Target, the mitochondrial ATP synthase F(1) complex subunit delta from Percomorphaceae: MMAARFLRRTVPLFRSVRSYAEAASGAPQMSFTFASPTQVFFKEASVKQVDVPTLTGAFGILPAHVPTLQVLRPGVVTVFSDDGSSTKYFVSSGSVTVNVDSSVQLLAEEAVPLDQLDVAAAKANLEKAQADLAGTTDEAARAEVQISIEANEAIVKALE

Starting design, a 64-residue minibinder: MDEEEKDDLEEIQEMFKEARKNYRRFYGKKGGGDLDPLDTRIAAEAVRQALKPSPREKRRRRRR

Predicted structure:
Amino acid sequence: MMAARFLRRTVPLFRSVRSYAEAASGAPQMSFTFASPTQVFFKEASVKQVDVPTLTGAFGILPAHVPTLQVLRPGVVTVFSDDGSSTKYFVSSGSVTVNVDSSVQLLAEEAVPLDQLDVAAAKANLEKAQADLAGTTDEAARAEVQISIEANEAIVKALE
Amino acid sequence: MDEEEKDDLEEIQEMFKEARKNYRRFYGKKGGGDLDPLDTRIAAEAVRQALKPSPREKRRRRRR
């Protein structure tokens, strides 16, 4: 395995993926799944790169990325297709998992194409949430309002 | 929605059940984080409340 080093012309592959060597002769591929509980945007699709917003920061997922599990925070997901085009989505929260076989699963509790969001509504919702916080004294209720503020701020920022 | 899309959604919903367990375990109160299922629901609702209405939904909202 490591004995091949960078001799890609004679690459020894994992037995279970030997047929993929022909398909990946130019570049590694990722098997990308992106869905919400009510809609599937991508299922096992070949994509070039995915940029995700996580609690630990925004980062790009490329083919052969190391295995990881990250929690999504409200923000923009950008999917870069093999043809050089990109598509942007807004996600609420959820998780992204990168598996050892280079499959990637981005599961968001709510996800929409970015162009379906109404910036005026998001700004109004943000202002309302900020006003609600000023009038809220219960600690649990304040925490819920803060989550709403953060999500609406992220929406407004994504649409600027 | 046809039967194949329903099967795909059912498969995805099982994946969500597992992901939510990991999410709570990793970032819930027991995992040292503050996130819980309510937090994920509130953020999702914020997105839904910022969606553009369809032309028919827009007119119905105005008439409410």

The site spanned the target's strands, loops and neighbouring helices. Binder helix 1 lay across target A35 to K43 and Q105 to E109, helix 2 sat between target S92 and I147, and the following loop ran along target D115 to D118. All structures were predicted, and every effect on binding was computed from them rather than measured.

Round 1 tried Q13R/L51M. Binder Q13 had hydrogen-bonded to the target P37 backbone, and L51 had touched target V112 and Q116. With these swaps, predicted binding appeared unaffected, and the starting design remained the running best. R13 kept the hydrogen bond, while M51 held only target V112, suggesting that its contact with Q116 was dispensable.

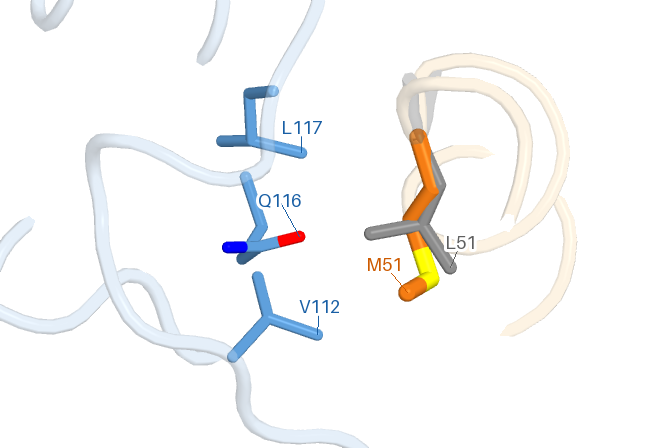
L51M beside target V112, Q116 and L117, with the old side chain gray, the new one orange and target residues blue. Throughout, dashed lines are the polar contacts of just the one model drawn; the text counts only contacts that most of the models share.

Round 2 tried F16M/L51M, repeating the loop swap. Binder F16 had covered target A35 to P37 and L107 to E109. No real change in binding was predicted, and neither swap was kept. M16 reached all of that patch except A35, so another large hydrophobic side chain could apparently stand in for the ring.

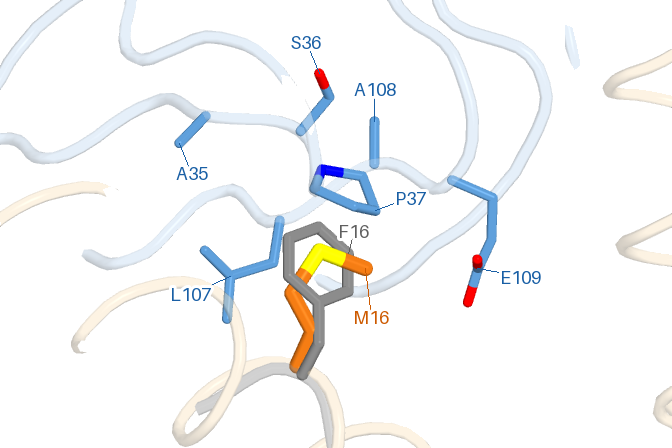
F16M among target A35 to P37 and L107 to E109.

Round 3 tried L9F/L51I. Binder L9 had rested against target T38, Q39 and V40, and L51 against target V112 and Q116. The variant showed essentially unchanged modelled binding and was set aside. F9 only grazed target P37 and T38, and I51 retained target V112. The lost contacts seemed to matter little.

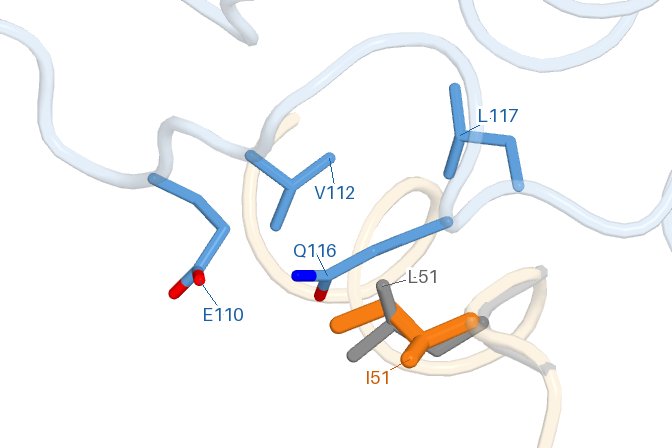
L51I near target E110, V112, Q116 and L117.

Round 4 tried D39E/A43L/R48Q. Binder D39 had touched target I147, A43 had touched target S92, and R48 had formed a salt bridge with target E110. This variant was predicted to bind about as tightly as the running best and was not kept. E39 held its contact, L43 added target P74 and A151, and Q48 replaced the salt bridge with a hydrogen bond. Gains and losses may have cancelled.

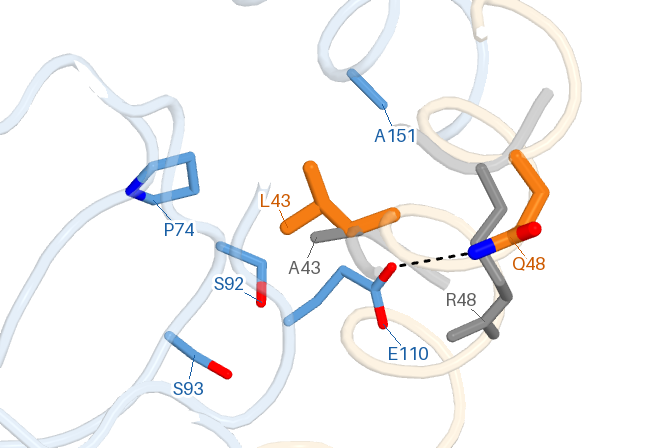
A43L and R48Q with target P74, S92, S93, E110 and A151.

Round 5 tried Y23V/T40L/P55A. Binder Y23 had leaned on target V71, T40 had brushed target S93 and E109, and P55 had lacked a consistent partner. The computed result was a gain over the running best, and all three swaps were carried forward. V23 touched target L69 as well as V71, L40 met target E109, and A55 met target Q116. Binder R59 also gained a salt bridge to target E110. Removing proline may have let helix 3 settle closer, though no swap was tested alone.

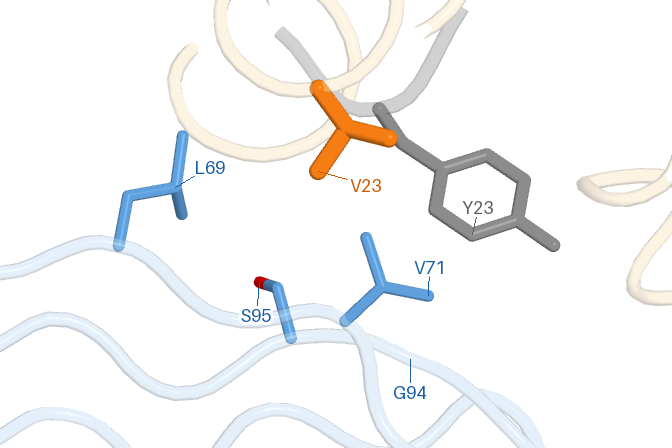
Y23V near target L69, V71, G94 and S95.

Round 6 tried I12F/Q49E/A55V. Binder I12 had touched target A35, Q49 had made a backbone hydrogen bond to target N125, and A55 had touched target Q116. With these swaps, predicted binding appeared diminished, and they were dropped. E49 and V55 kept those contacts, and F12 spread onto target T33, V40 and K43, but binder Q13 lost its bond to target P37. The larger ring may have displaced helix 1.

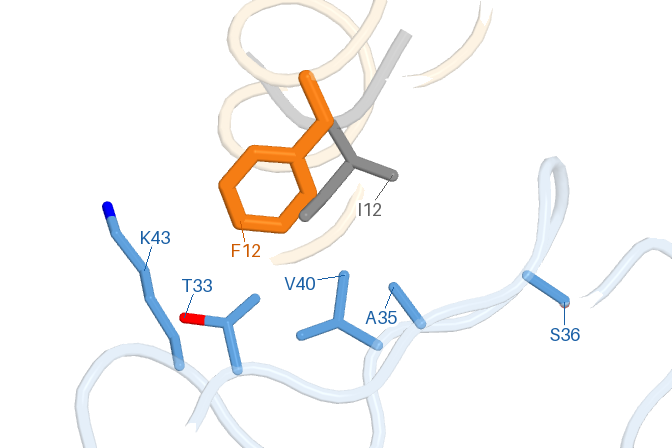
I12F among target T33, A35, V40 and K43.

Round 7 tried L51Q/K52A. Binder L51 had touched target V112 and Q116, while K52 had hydrogen-bonded to the backbone of target D115 and Q116 and lain along Q116 to D118. The variant showed reduced modelled binding and was discarded. Q51 retained target V112, but A52 made no lasting contact, and binder A55 and R59 lost their partners. The loop had probably loosened, taking helix 3 with it.

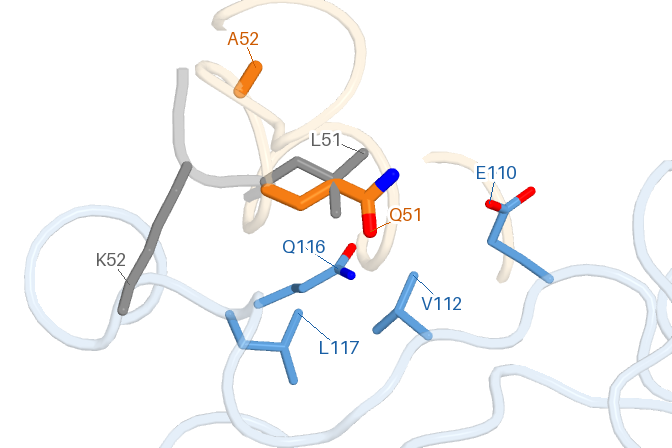
K52A and L51Q near target E110, V112, Q116 and L117, with the old binder laid onto the new pose.

Round 8 tried A19E/Q49F. Binder A19 had only skimmed target S95 and L107, and Q49 had its backbone bond to target N125. This variant was predicted to bind less tightly than the running best and was dropped. E19 gained hydrogen bonds to target S95 and T97, and F49 kept the backbone bond, so the contacts did not explain the loss. Partly burying a charge was one possible cost.

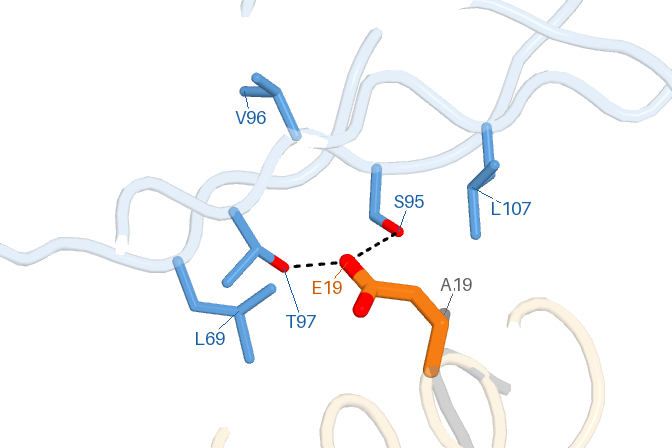
A19E beside target S95, T97 and L107.

Round 9 tried L38P/K52T. In the running best, binder L38 had no stable partner, while K52 ran along target D115 to D118. The predicted change in binding was an increase, and both swaps were kept. P38 sat against target E144 and I147. T52 gave up the bond to target D115 but preserved the backbone pairing with Q116 and the contacts through D118. Elsewhere, binder N22 reached target L69, and F26 reached target L55 and V71. Proline may have steadied the start of helix 2, but its share could not be separated.

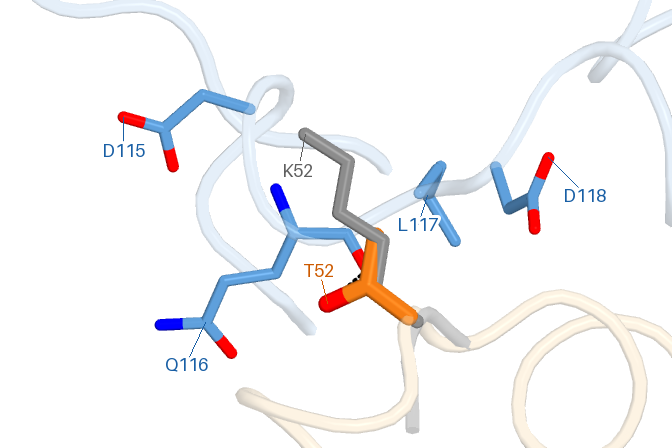
K52T along target D115 to D118.

Round 10 tried M15E/A50G. Binder M15 had touched target Q105, and A50 had nestled against target A122 and I155 while pairing backbones with D118. The computed result was a loss relative to the running best, which stood. E15 only grazed target Q105 and L107, and G50 kept just the backbone bond. Losing alanine's methyl group plausibly left a gap, although the new charge could also have contributed.

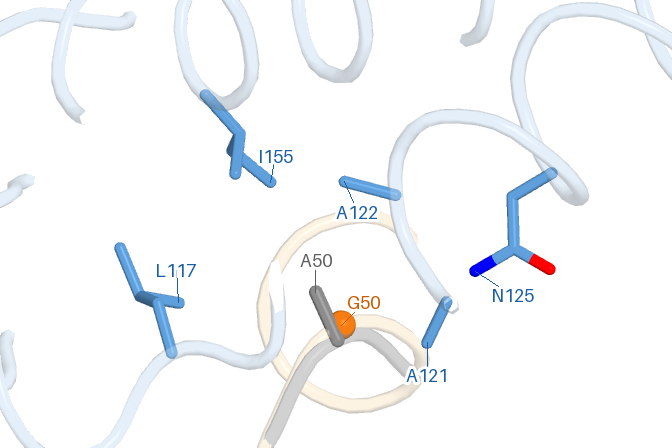
A50G near target A121, A122, N125 and I155.

Round 11 tried L40V/A55K/R59K. Binder L40 had touched target S93 and E109, A55 had touched target Q116, and R59 had paired with target E110. With these swaps, predicted binding appeared diminished, and none was kept. Both lysines preserved the old contacts, but V40 no longer reached target S93, and binder N22 and F26 lost their partners. A small shift of the binder may have been responsible.

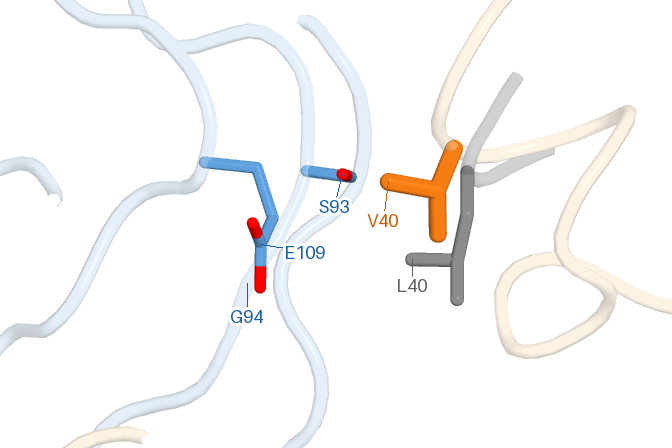
L40V beside target S93, G94 and E109.

Round 12 tried I42V/A43T. Binder I42 had lain against target E144, I147 and S148, and A43 against target S92. Binding was predicted to increase, and the pair entered the running best. V42 kept the same partners, while T43 added target P74, S93 and A151 and hydrogen-bonded to the S93 backbone. Leucine had also reached P74 and A151 in round 4 without a net gain, so threonine's hydroxyl may have mattered, though both variants carried other swaps.

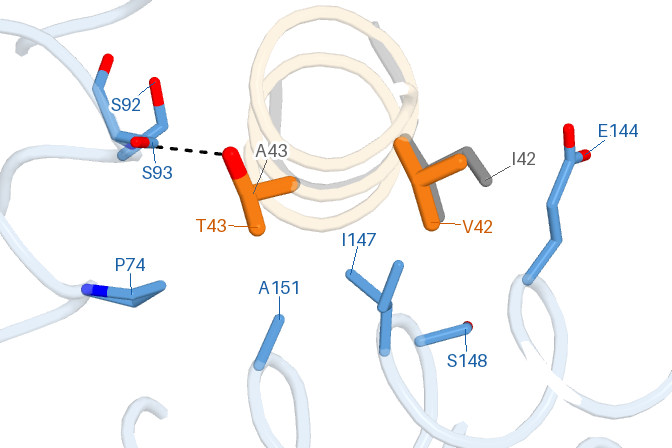
A43T and I42V among target P74, S92, S93, E144, I147, S148 and A151.

Round 13 tried L9I/F16P. Binder L9 had touched target T38 and Q39, and F16 had covered its broad patch around target P37 and L107. The variant showed greatly reduced modelled binding and was discarded. I9 had no consistent contact, and P16 touched only target P37. Proline likely both emptied the patch and distorted helix 1, although the position 9 swap could have added to the damage.

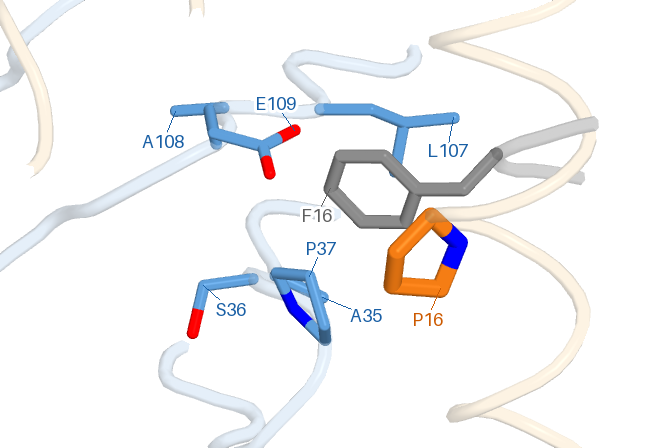
F16P among target A35 to P37 and L107 to E109.

Round 14 tried Q49D/A50G. Binder Q49 and A50 had made backbone bonds to target N125 and D118, respectively, with the A50 methyl against target A122 and I155. This variant was predicted to bind far less tightly than the running best and was dropped. The bonds survived, but the methyl contacts vanished. Aspartate and glycine both favor helices poorly, so together they may have frayed the end of helix 2.

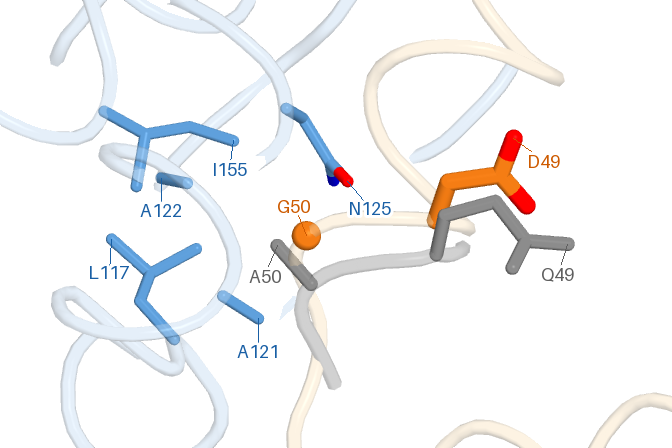
A50G and Q49D near target L117, A122, N125 and I155.

Round 15 tried A19M/A50G. Binder A19 had brushed target S95 and L107, and A50 had fitted against target A122 and I155. The computed result was a loss relative to the running best, and neither swap was kept. M19 settled onto target G94, S95 and L107, while G50 again held only its backbone bond. The added contacts apparently could not offset those lost there and at binder N22 and F26.

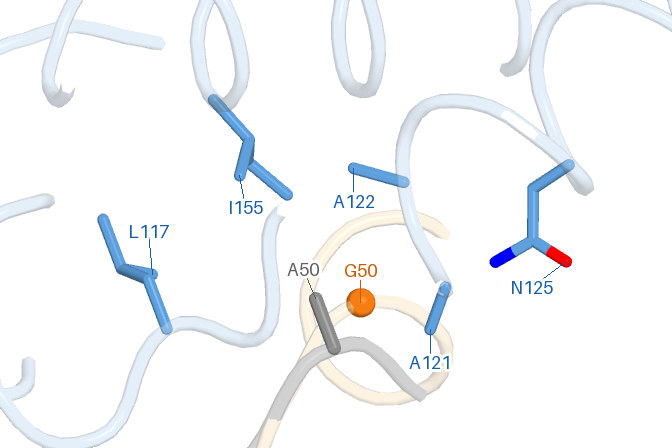
A50G beside target L117, A121, A122 and I155.

Round 16 tried E4Q/A19M/A50G. Binder E4 had no regular partner, A19 had lain at the edge of target S95 and L107, and A50 had touched target A122 and I155. With these swaps, predicted binding appeared diminished, and the running best stood. Q4 found no partner either, and M19 and G50 behaved as before, so removing this charge offered no evident rescue.

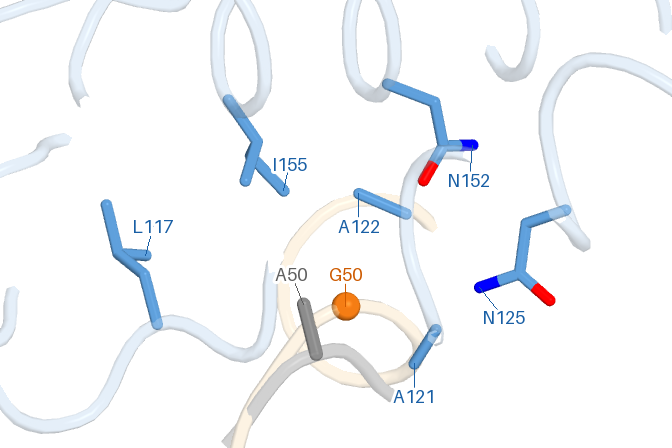
A50G with target A122, N125, N152 and I155.

Round 17 tried L9Y/P38L. Binder L9 had touched target T38 and Q39, and P38 had touched target E144 and I147. The predicted change in binding was a decrease, and both swaps were dropped. Y9 merely skimmed target P37, while L38 kept proline's partners. A similar retreat at position 9 had been tolerated in round 3, which hinted that proline's rigidity mattered at binder position 38.

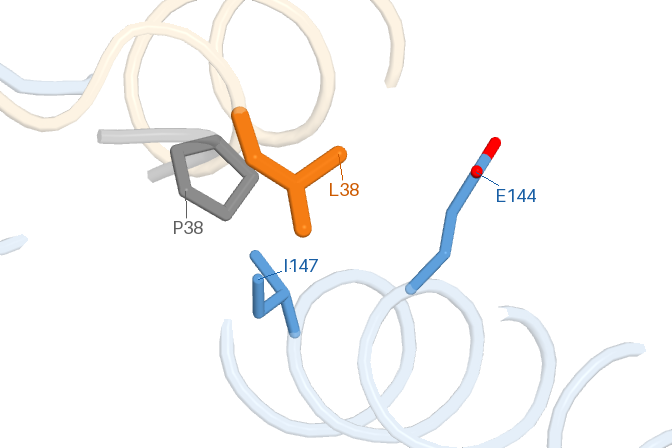
P38L against target E144 and I147.

The best design overall came from round 12 and carried Y23V/L38P/T40L/I42V/A43T/K52T/P55A. It was predicted to bind far better than the start, with a confidently modelled interface.

Final design: MDEEEKDDLEEIQEMFKEARKNVRRFYGKKGGGDLDPPDLRVTAEAVRQALTPSAREKRRRRRR

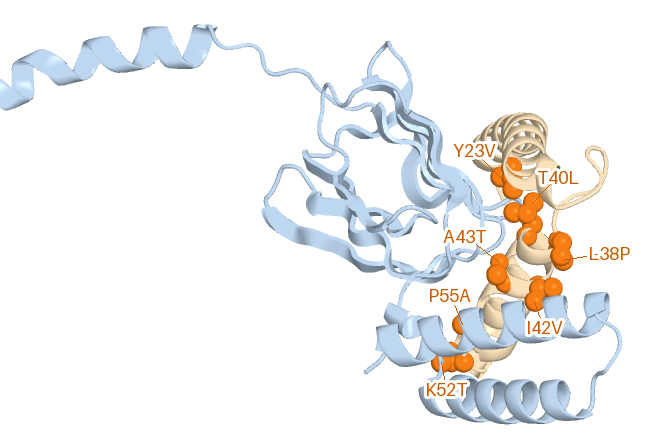
The final complex, with the target pale blue, the binder pale orange and side chains that differ from the start as orange spheres.

Against this target, the predictions favored a large hydrophobic side chain, phenylalanine or methionine, at binder position 16, over target P37 and L107. Along helix 2 they favored proline at 38 and valine at 42 against target E144 and I147, leucine at 40 beside target E109, threonine at 43 bonding to the target S93 backbone, and alanine at 50 against target A122 and I155. They also favored a residue at binder position 52, such as threonine, that kept the backbone pairing with target Q116, along with valine at 23 and alanine at 55. These preferences all came from grouped swaps.

Binder V47 supplied hydrophobic contact with target F90 and V112, and position 51 tolerated leucine, methionine or isoleucine. Complementary charges lined the interface, with binder D8 and E11 facing target K43, R20 facing target E109, R41 facing target E144, and R48 and R59 facing target E110.

The predictions disfavored variants with proline at binder position 16, glycine at 50, a replacement for Q49, or the L51Q/K52A pair. Variants with larger side chains at 12 or 19 also fared worse despite their added contacts.